The target is the multifunctional nucleotidyltransferase/glutamate rich protein GrpB/ribosomal protein alanine acetyltransferase from Legionellaceae.

Target sequence: MNSNNDDFKIETQRLVLRPFNFEDLDAFSLICSDPKVMRFIGDGQPLDKETVRERMESWITSYEEQGFGLLALTLKENGKFLGFCGLMPQVVDGESYIELGYRLDSAFWGQGIASEAAKAVRDFAFKQLGLTHLISIIQVDNLASKKVAQNIGMDHLKRTHFKDVLVDVYFMKPNIFLDKNDNN

Starting nanobody, numbered sequentially along the chain: EVQLVESGGGTVQPGGSLRLSCEVSGTISSIQLMGWDRQAPGKQRELVATIFDTGSTIYADSVKGRFAISRDKDKNTVYLEMNNLKPEDTAVYYCDVVGRRPRTGSLLSSWGQGTQVTVSS

Modelled complex:
């Protein structure tokens, strides 16, 4: 199906975020096979390629139906697939939210890439989609993801169970002055 | 342009109570949430409570069970009832709002100048 999604992207200093396509499967499967990446995702187990394909197909379909979703995260300089960052609907303790989530190839941790991507998705969510708030749902021991949530301006809201896993929920509202770096 | 006017701050003893209020006026429509943040000296601003247009509420863990947020549906006014106050609640409390501009529908968020709450023996 040809749509304006073919041209859609979010660009940052180092990154391009774009809709997933099926050519991403091999690279994404390698990321999801890494126990370090998957340790704090779902049941904590790496995923096989068939499972990754099914989830990726679901995310592509969801994006087409909703007009937002998880986006493939790539390096601007060479197009290398790094993982994803994006938005998904969630229900937490009976209330509906939009979650900002991300998953990054472990080779690229510690370089500020997740925070850079998450800030861009945050700004897109508030400025383009007109969302009024965002959450992140983070397993309690996932300290790296919590740091990303804090870096983009989220506050810890509560600790609860989500899909039978103990999580910390982070929350933010928009700031009309943008992030702290944009008020010049 | 939007104006937020906070009131109800002051000095109380530990265990005391205060009720903050904030009236929102100006060029804003479709207010989707209102809330309170606070900032203690030398600390980062933190969420206290939020109320959504659906009536759902969110509280920071540090105030849950002691503070209650509510709104007057007709007057664009949000309240924060603060009970069993502790020295750790000492801060400037800021009212905030998220809604939309009437003519464009674009997202608008704003906050007030703040009201001081001091809890000391």
């Amino acid at each position: 199906m040809n749509s304006n999604n073919d041209d859609f992207k979010i660009e940052t200093q180092r990154l391009v975020l774009r809709p997933f396509n099926f050519e991403d499967l091999d690279a994404f499967s390698l990321i999801c096979s890494d126990p370090k990446v998957m340790r704090f995702i779902g049941d904590g187990q790496p995923l096989d390629k068939e499972t990754v394909r099914e989830r990726m197909e679901s995310w592509i379909t969801s994006y087409e139906e909703q007009g937002f979703g998880l986006l493939a995260l790539t390096l601007k300089e060479n197009g290398k697939f790094l993982g994803f960052c994006g938005l998904m609907p969630q229900v937490v303790d009976g209330e509906s939210y939009i979650e900002l989530g991300y998953r990054l190839d472990s080779a690229f941790w510690g370089q500020g890439i997740a925070s850079e991507a998450a800030k861009a998705v945050r700004d897109f969510a508030f400025k383009q989609l007109g969302l009024t708030h965002l959450i992140s749902i983070i397993q309690v021991d996932n300290l790296a993801s919590k740091k990303v949530a804090q870096n983009i301006g989220m506050d810890h809201l509560k600790r609860t169970h989500f899909k039978d896993v103990l999580v910390d929920v982070y929350f933010m509202k928009p700031n009309i002055f943008l992030d702290k770096n944009d008020n010049n | 342009e939007v104006q937020l006017v906070e009131s109800g701050g002051g000095t109380v003893q530990p265990g005391g109570s205060l009720r903050l209020s904030c009236e929102v006026s100006g060029t804003i429509s479709s207010i989707q949430l209102m809330g309170w943040d606070r900032q203690a000296p030398g600390k980062q601003r933190e969420l206290v409570a939020t109320i959504f247009d659906t009536g759902s509420t969110i509280y920071a863990d540090s105030v849950k069970g002691r503070f209650a947020i509510s709104r007057d549906k007709d007057k664009n006014t949000v309240y924060l009832e603060m009970n069993n106050l502790k020295p750790e609640d000492t801060a400037v409390y800021y009212c905030d709002v998220v809604g939309r501009r009437p003519r464009t529908g674009s997202l608008l968020s704003s906050w007030g100048q703040g009201t001081q709450v001091t809890v000391s023996s």

All structures and binding outcomes here are computed predictions, not assay measurements.

## Trial 1

The first swaps are S56→H + L107→P. In CDR2, S56 hydrogen-bonds to target E95, while L107 in CDR3 rests on target F126 and P174.

Predicted affinity is higher, and this becomes the parent sequence. H56 lies against E95 and hydrogen-bonds to target Y97, and P107 settles on target G130. Histidine's longer reach may suit this strand, and proline may stiffen CDR3, but their contributions cannot be separated.

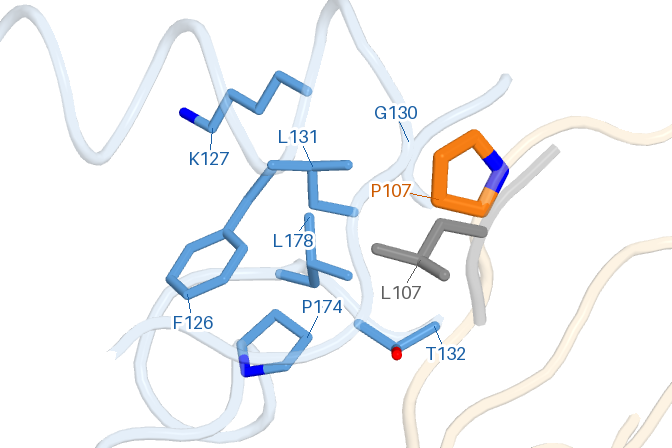
L107→P beside target F126, G130 and P174, with the old side chain gray, the new one orange and target residues blue. Here and below, any dashes link polar atoms that lie close in one sampled model; the text counts only contacts that most of the models share.

## Trial 2

Y59→H + P107→G changes a CDR2 tyrosine that only grazes target L157 and the proline on target G130.

The variant is a poorer predicted binder and is dropped. Neither new residue keeps a steady contact. Glycine removes both the proline ring and its restraint on the backbone, a plausible cost, though Y59 may also matter.

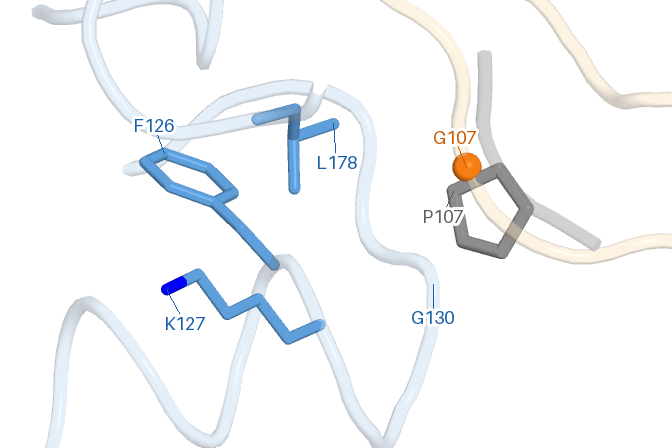
P107→G near target F126, K127 and G130.

## Trial 3

Next is Q32→G + S109→A. Q32 in CDR1 leans on target T132, and S109 in CDR3 on target N175.

Together the swaps are expected to help, and both join the parent sequence. G32 hardly reaches T132, A109 moves onto target P174, and binder R100 gains a hydrogen bond to the backbone of target L129. A methyl group against a proline ring is a reasonable nonpolar match, and the glutamine contact seems dispensable.

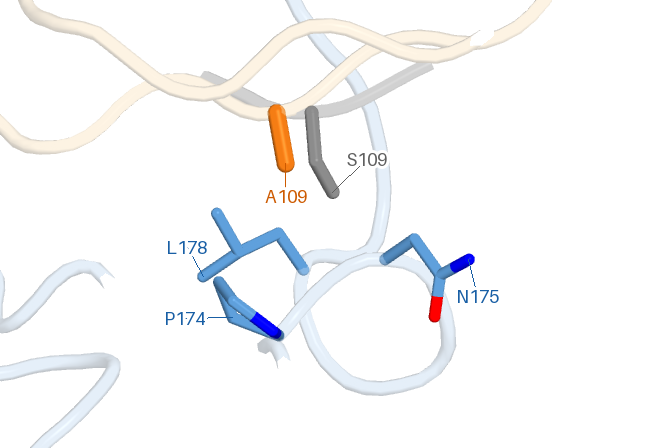
S109→A beside target P174 and N175.

## Trial 4

In L33→Y + Y59→A, the CDR1 leucine sits against target T132 and K173, whereas Y59 merely brushes target L157.

Predicted affinity is much lower, so the parent sequence stays. No reliable pose emerges from which to read contacts. Tyrosine may fit the leucine's space badly, or losing the ring at 59 may unsettle CDR2.

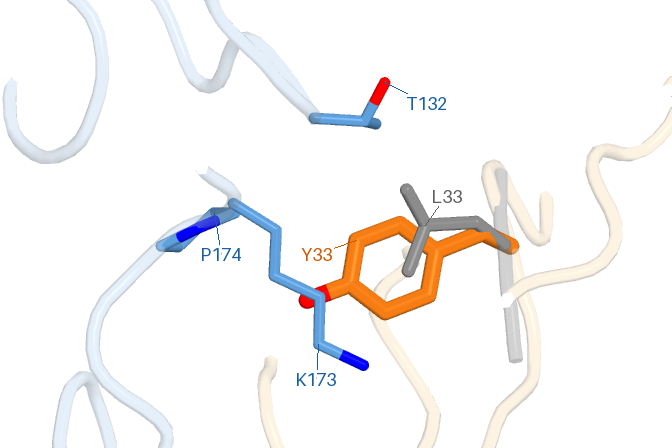
L33→Y with target T132, K173 and P174.

## Trial 5

T50→S + D96→S alters two partners of target K173. T50 in CDR2 hydrogen-bonds to it, and D96 in CDR3 forms a salt bridge with it, plus a hydrogen bond to target N175.

This pair is predicted to be advantageous and enters the parent sequence. Both serines hydrogen-bond to K173, and framework W111 gains contact with target P174. Binder D37 also pairs with the lysine, so a second acid may be unnecessary, and smaller neighbours may let the surfaces fit more closely.

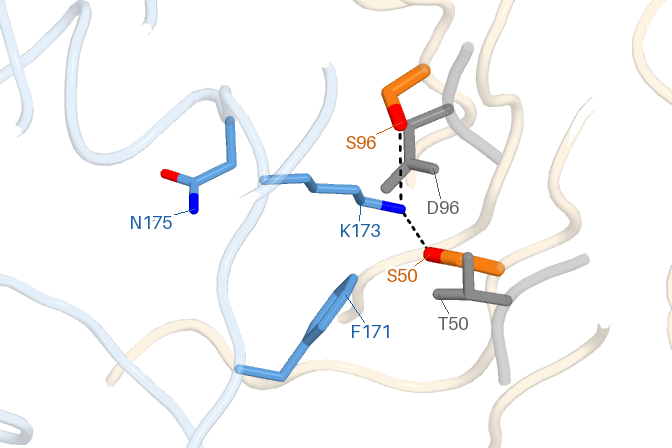
D96→S + T50→S around target F171, K173 and N175.

## Trial 6

S50→H + V98→M replaces a serine bonded to target K173 and a CDR3 valine resting on target T132 and P174.

The result is a far poorer predicted binder and is set aside. H50 touches K173 without the hydrogen bond, M98 spreads across T132, K173 and P174, and the pose shifts. The added bulk probably crowds the lysine.

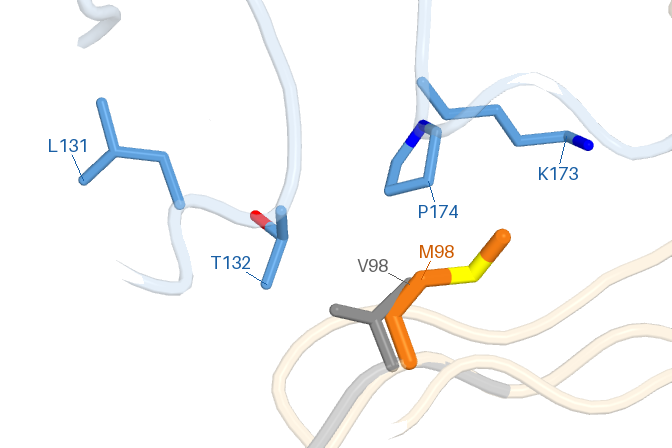
V98→M among target T132, K173 and P174.

## Trial 7

S50→T + P107→L restores two starting residues. In the parent sequence, S50 hydrogen-bonds to target K173 and P107 lies on target K127 and G130.

The reversal is expected to hurt badly and is not kept. T50 makes only faint contact with target F171 and K173. L107 reaches target F126, G130 and P174, but binder A109 and W111 leave P174, and R100 loses its bond to target L129. Leucine may displace its CDR3 neighbours, although threonine's extra methyl could share the blame.

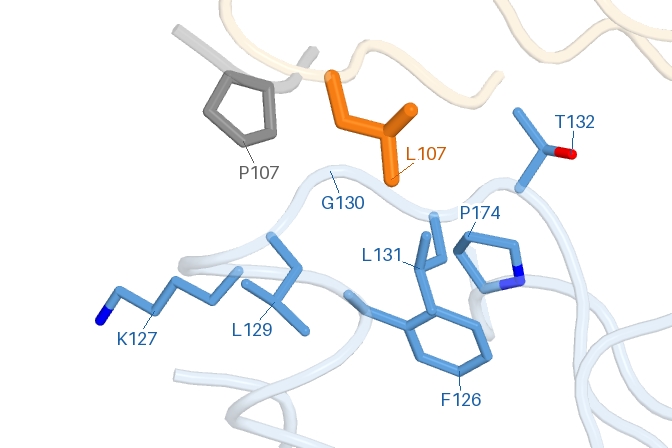
P107→L near target F126, K127, G130 and P174.

## Trial 8

The swaps are H56→K + R100→H. H56 contacts target E95 and Y97, hydrogen-bonding to the latter. R100 in CDR3 bonds to the backbone of target L129, at the end of a helix.

Predicted affinity falls sharply, leaving the parent sequence unchanged. K56 touches E95 without a salt bridge, and H100 just skims target G130. Binder S96 loses its bond to target K173, while framework Q39 picks up target F177. The lost hydrogen bonds are a likely cause.

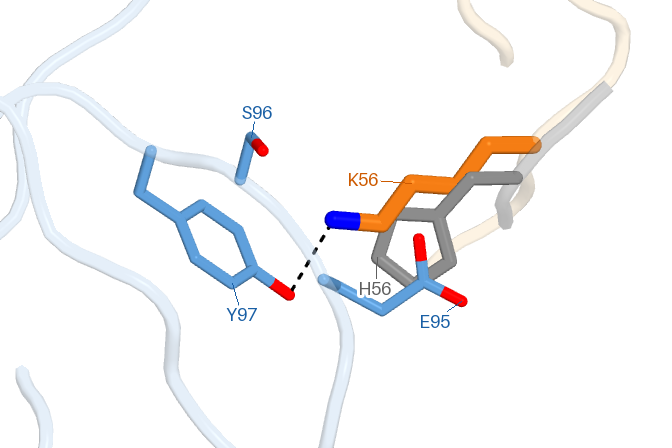
H56→K beside target E95 and Y97.

## Trial 9

G35→R + P107→D puts charges in place of a CDR1 glycine lightly touching target K173 and the proline on target K127 and G130.

The combination is predicted to be severely damaging and is discarded. The pose is too uncertain to interpret. Arginine would bring bulk and like charge close to K173, and aspartate would give up the proline's rigidity.

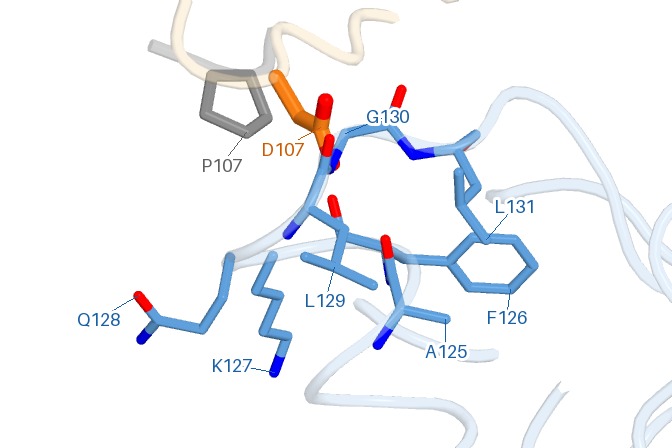
P107→D laid onto the parent sequence's pose, near target K127 and G130.

## Trial 10

H56→G + D96 restored by S96→D changes the histidine contacting target E95 and Y97 and the serine bonded to target K173.

Predicted affinity is lower, and neither swap is retained. D96 regains its salt bridge, but G56 scarcely meets E95 and the pose moves. Binder I58 gains target Y97, while binder L47, F52 and W111 lose their packing on target D155, F171 and P174, respectively. The salt bridge apparently cannot offset these losses.

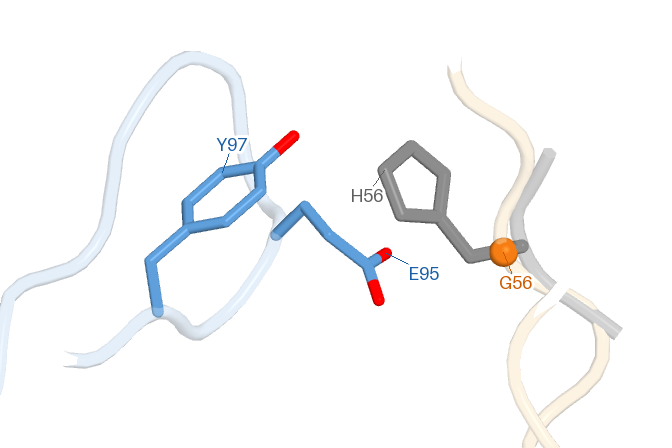
H56→G next to target E95 and Y97.

## Trial 11

With H56→M + R100→M, methionines replace the hydrogen-bond partners of target Y97 and the target L129 backbone.

This is a much poorer predicted binder, so the parent sequence stands. M56 still covers target E95 and Y97, and M100 only grazes target G130. Neither keeps its hydrogen bond, suggesting that nonpolar bulk is insufficient at one or both sites.

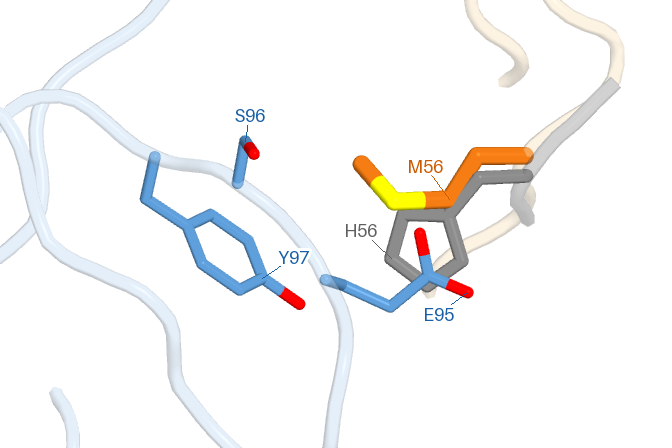
H56→M against target E95 and Y97.

## Trial 12

L33→Q + R100→F changes the leucine on target T132 and K173 and the arginine bonded to target L129.

The swaps are expected to hurt greatly and are dropped. No dependable pose is found. Glutamine makes a nonpolar contact polar, and phenylalanine's side chain cannot donate a hydrogen bond, so either could be responsible.

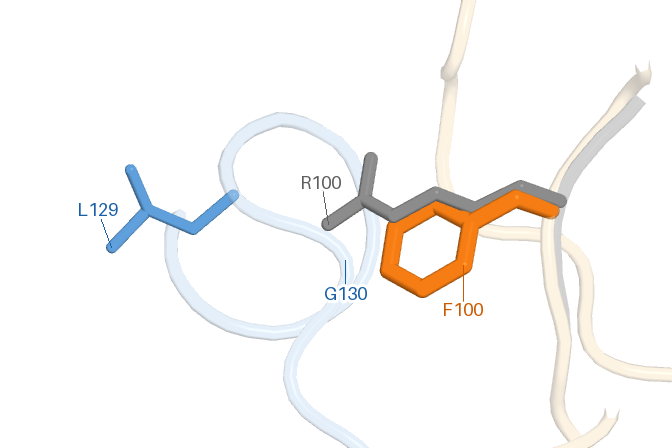
R100→F overlaid on the parent sequence's pose, by target L129 and G130.

## Trial 13

G35→N + R100→S involves the glycine at the edge of target K173 and, again, the arginine reaching target L129.

Predicted affinity is far lower, and the variant is left behind. Its placement is uncertain. Serine is probably too short to reach L129, and even neutral asparagine may crowd the space beside K173.

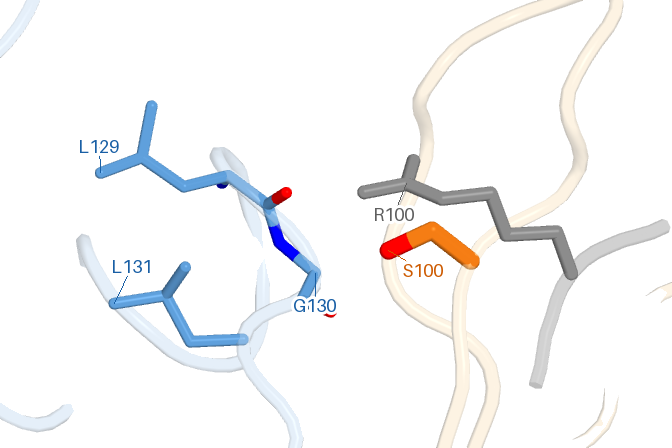
R100→S placed on the parent sequence's pose, near target L129 and G130.

## Trial 14

L33→G + R100→K removes the side chain lying on target T132 and K173 and exchanges the arginine at target L129 for another base.

These swaps are predicted to be highly damaging and are not adopted. The complex has no trustworthy pose. Glycine would leave a gap, and lysine lacks arginine's broad hydrogen-bonding group. Keeping the positive charge does not rescue this pair.

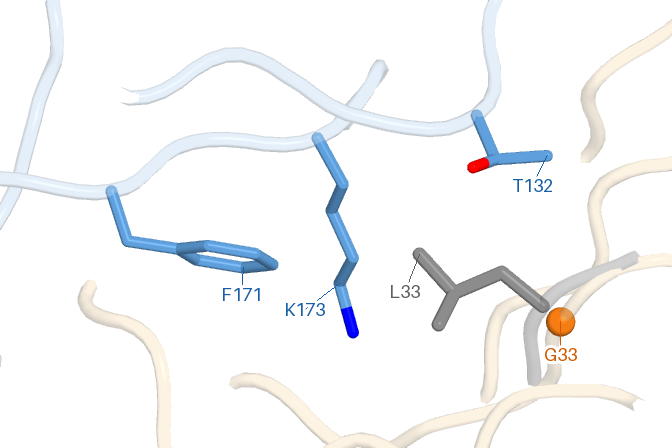
L33→G superimposed on the parent sequence's pose, with target T132 and K173.

## Trial 15

G32→L + L33→Q changes adjacent CDR1 residues. G32 is in slight contact with target T132, and L33 rests on T132 and target K173.

The variant is a far poorer predicted binder and is dropped. Again no pose is reliable. A leucine at 32 seems unable to replace the one at 33, and may itself crowd the loop.

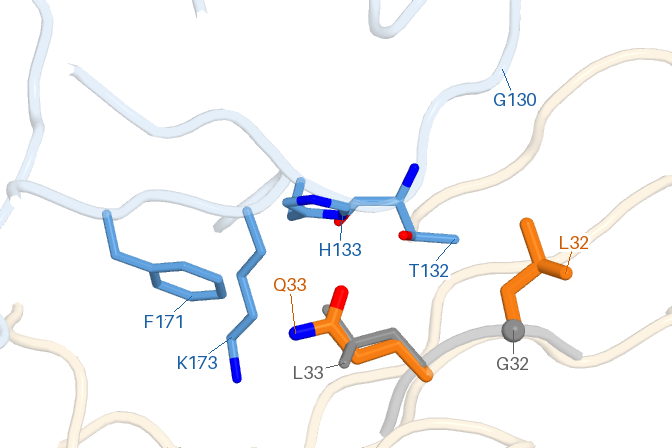
G32→L + L33→Q laid onto the parent sequence's pose, near target T132, H133 and K173.

## The resulting design

The best design comes from trial 5 and carries Q32→G + T50→S + S56→H + D96→S + L107→P + S109→A. Its predicted affinity is far higher than the starting nanobody's, and its modelled interface is confident.

Final sequence: EVQLVESGGGTVQPGGSLRLSCEVSGTISSIGLMGWDRQAPGKQRELVASIFDTGHTIYADSVKGRFAISRDKDKNTVYLEMNNLKPEDTAVYYCSVVGRRPRTGSPLASWGQGTQVTVSS

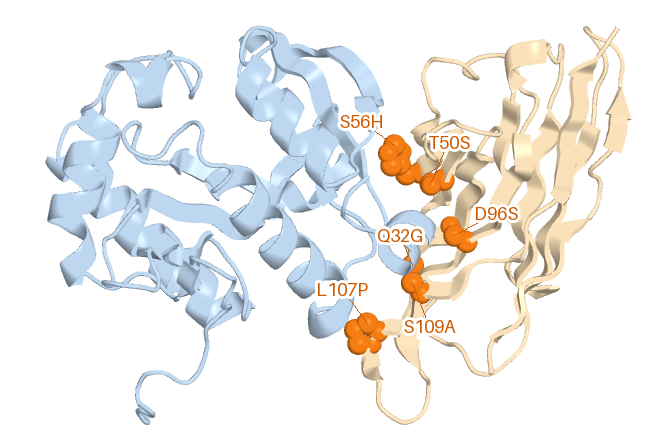
The whole final complex, with the target pale blue, the binder pale orange and side chains that differ from the start as orange spheres.

## What the target wants

Because every trial pairs two swaps, preferences at single positions remain inferences. Around target K173, the predictions favor one acid, binder D37, with small hydroxyl side chains at 50 and 96 and glycine at 35. Binder L33 and V98 supply aliphatic contact with target T132, and A109 and W111 cover target P174.

Along the target's strands, the favored design has binder H56 hydrogen-bonding to Y97, with hydrophobic L47, F52 and I58 on F171 and framework R45 forming a salt bridge to D155. Those last four binder positions are untested. Near the target helix ending at L129, the predictions favor arginine at 100 for its backbone hydrogen bond and proline at 107 against K127 and G130.

They argue against added bulk or positive charge near target K173, and against giving up the hydrogen bonds at 56 and 100. Every variant that replaces binder L33, G35 or R100 is a much poorer predicted binder, so those residues are best kept.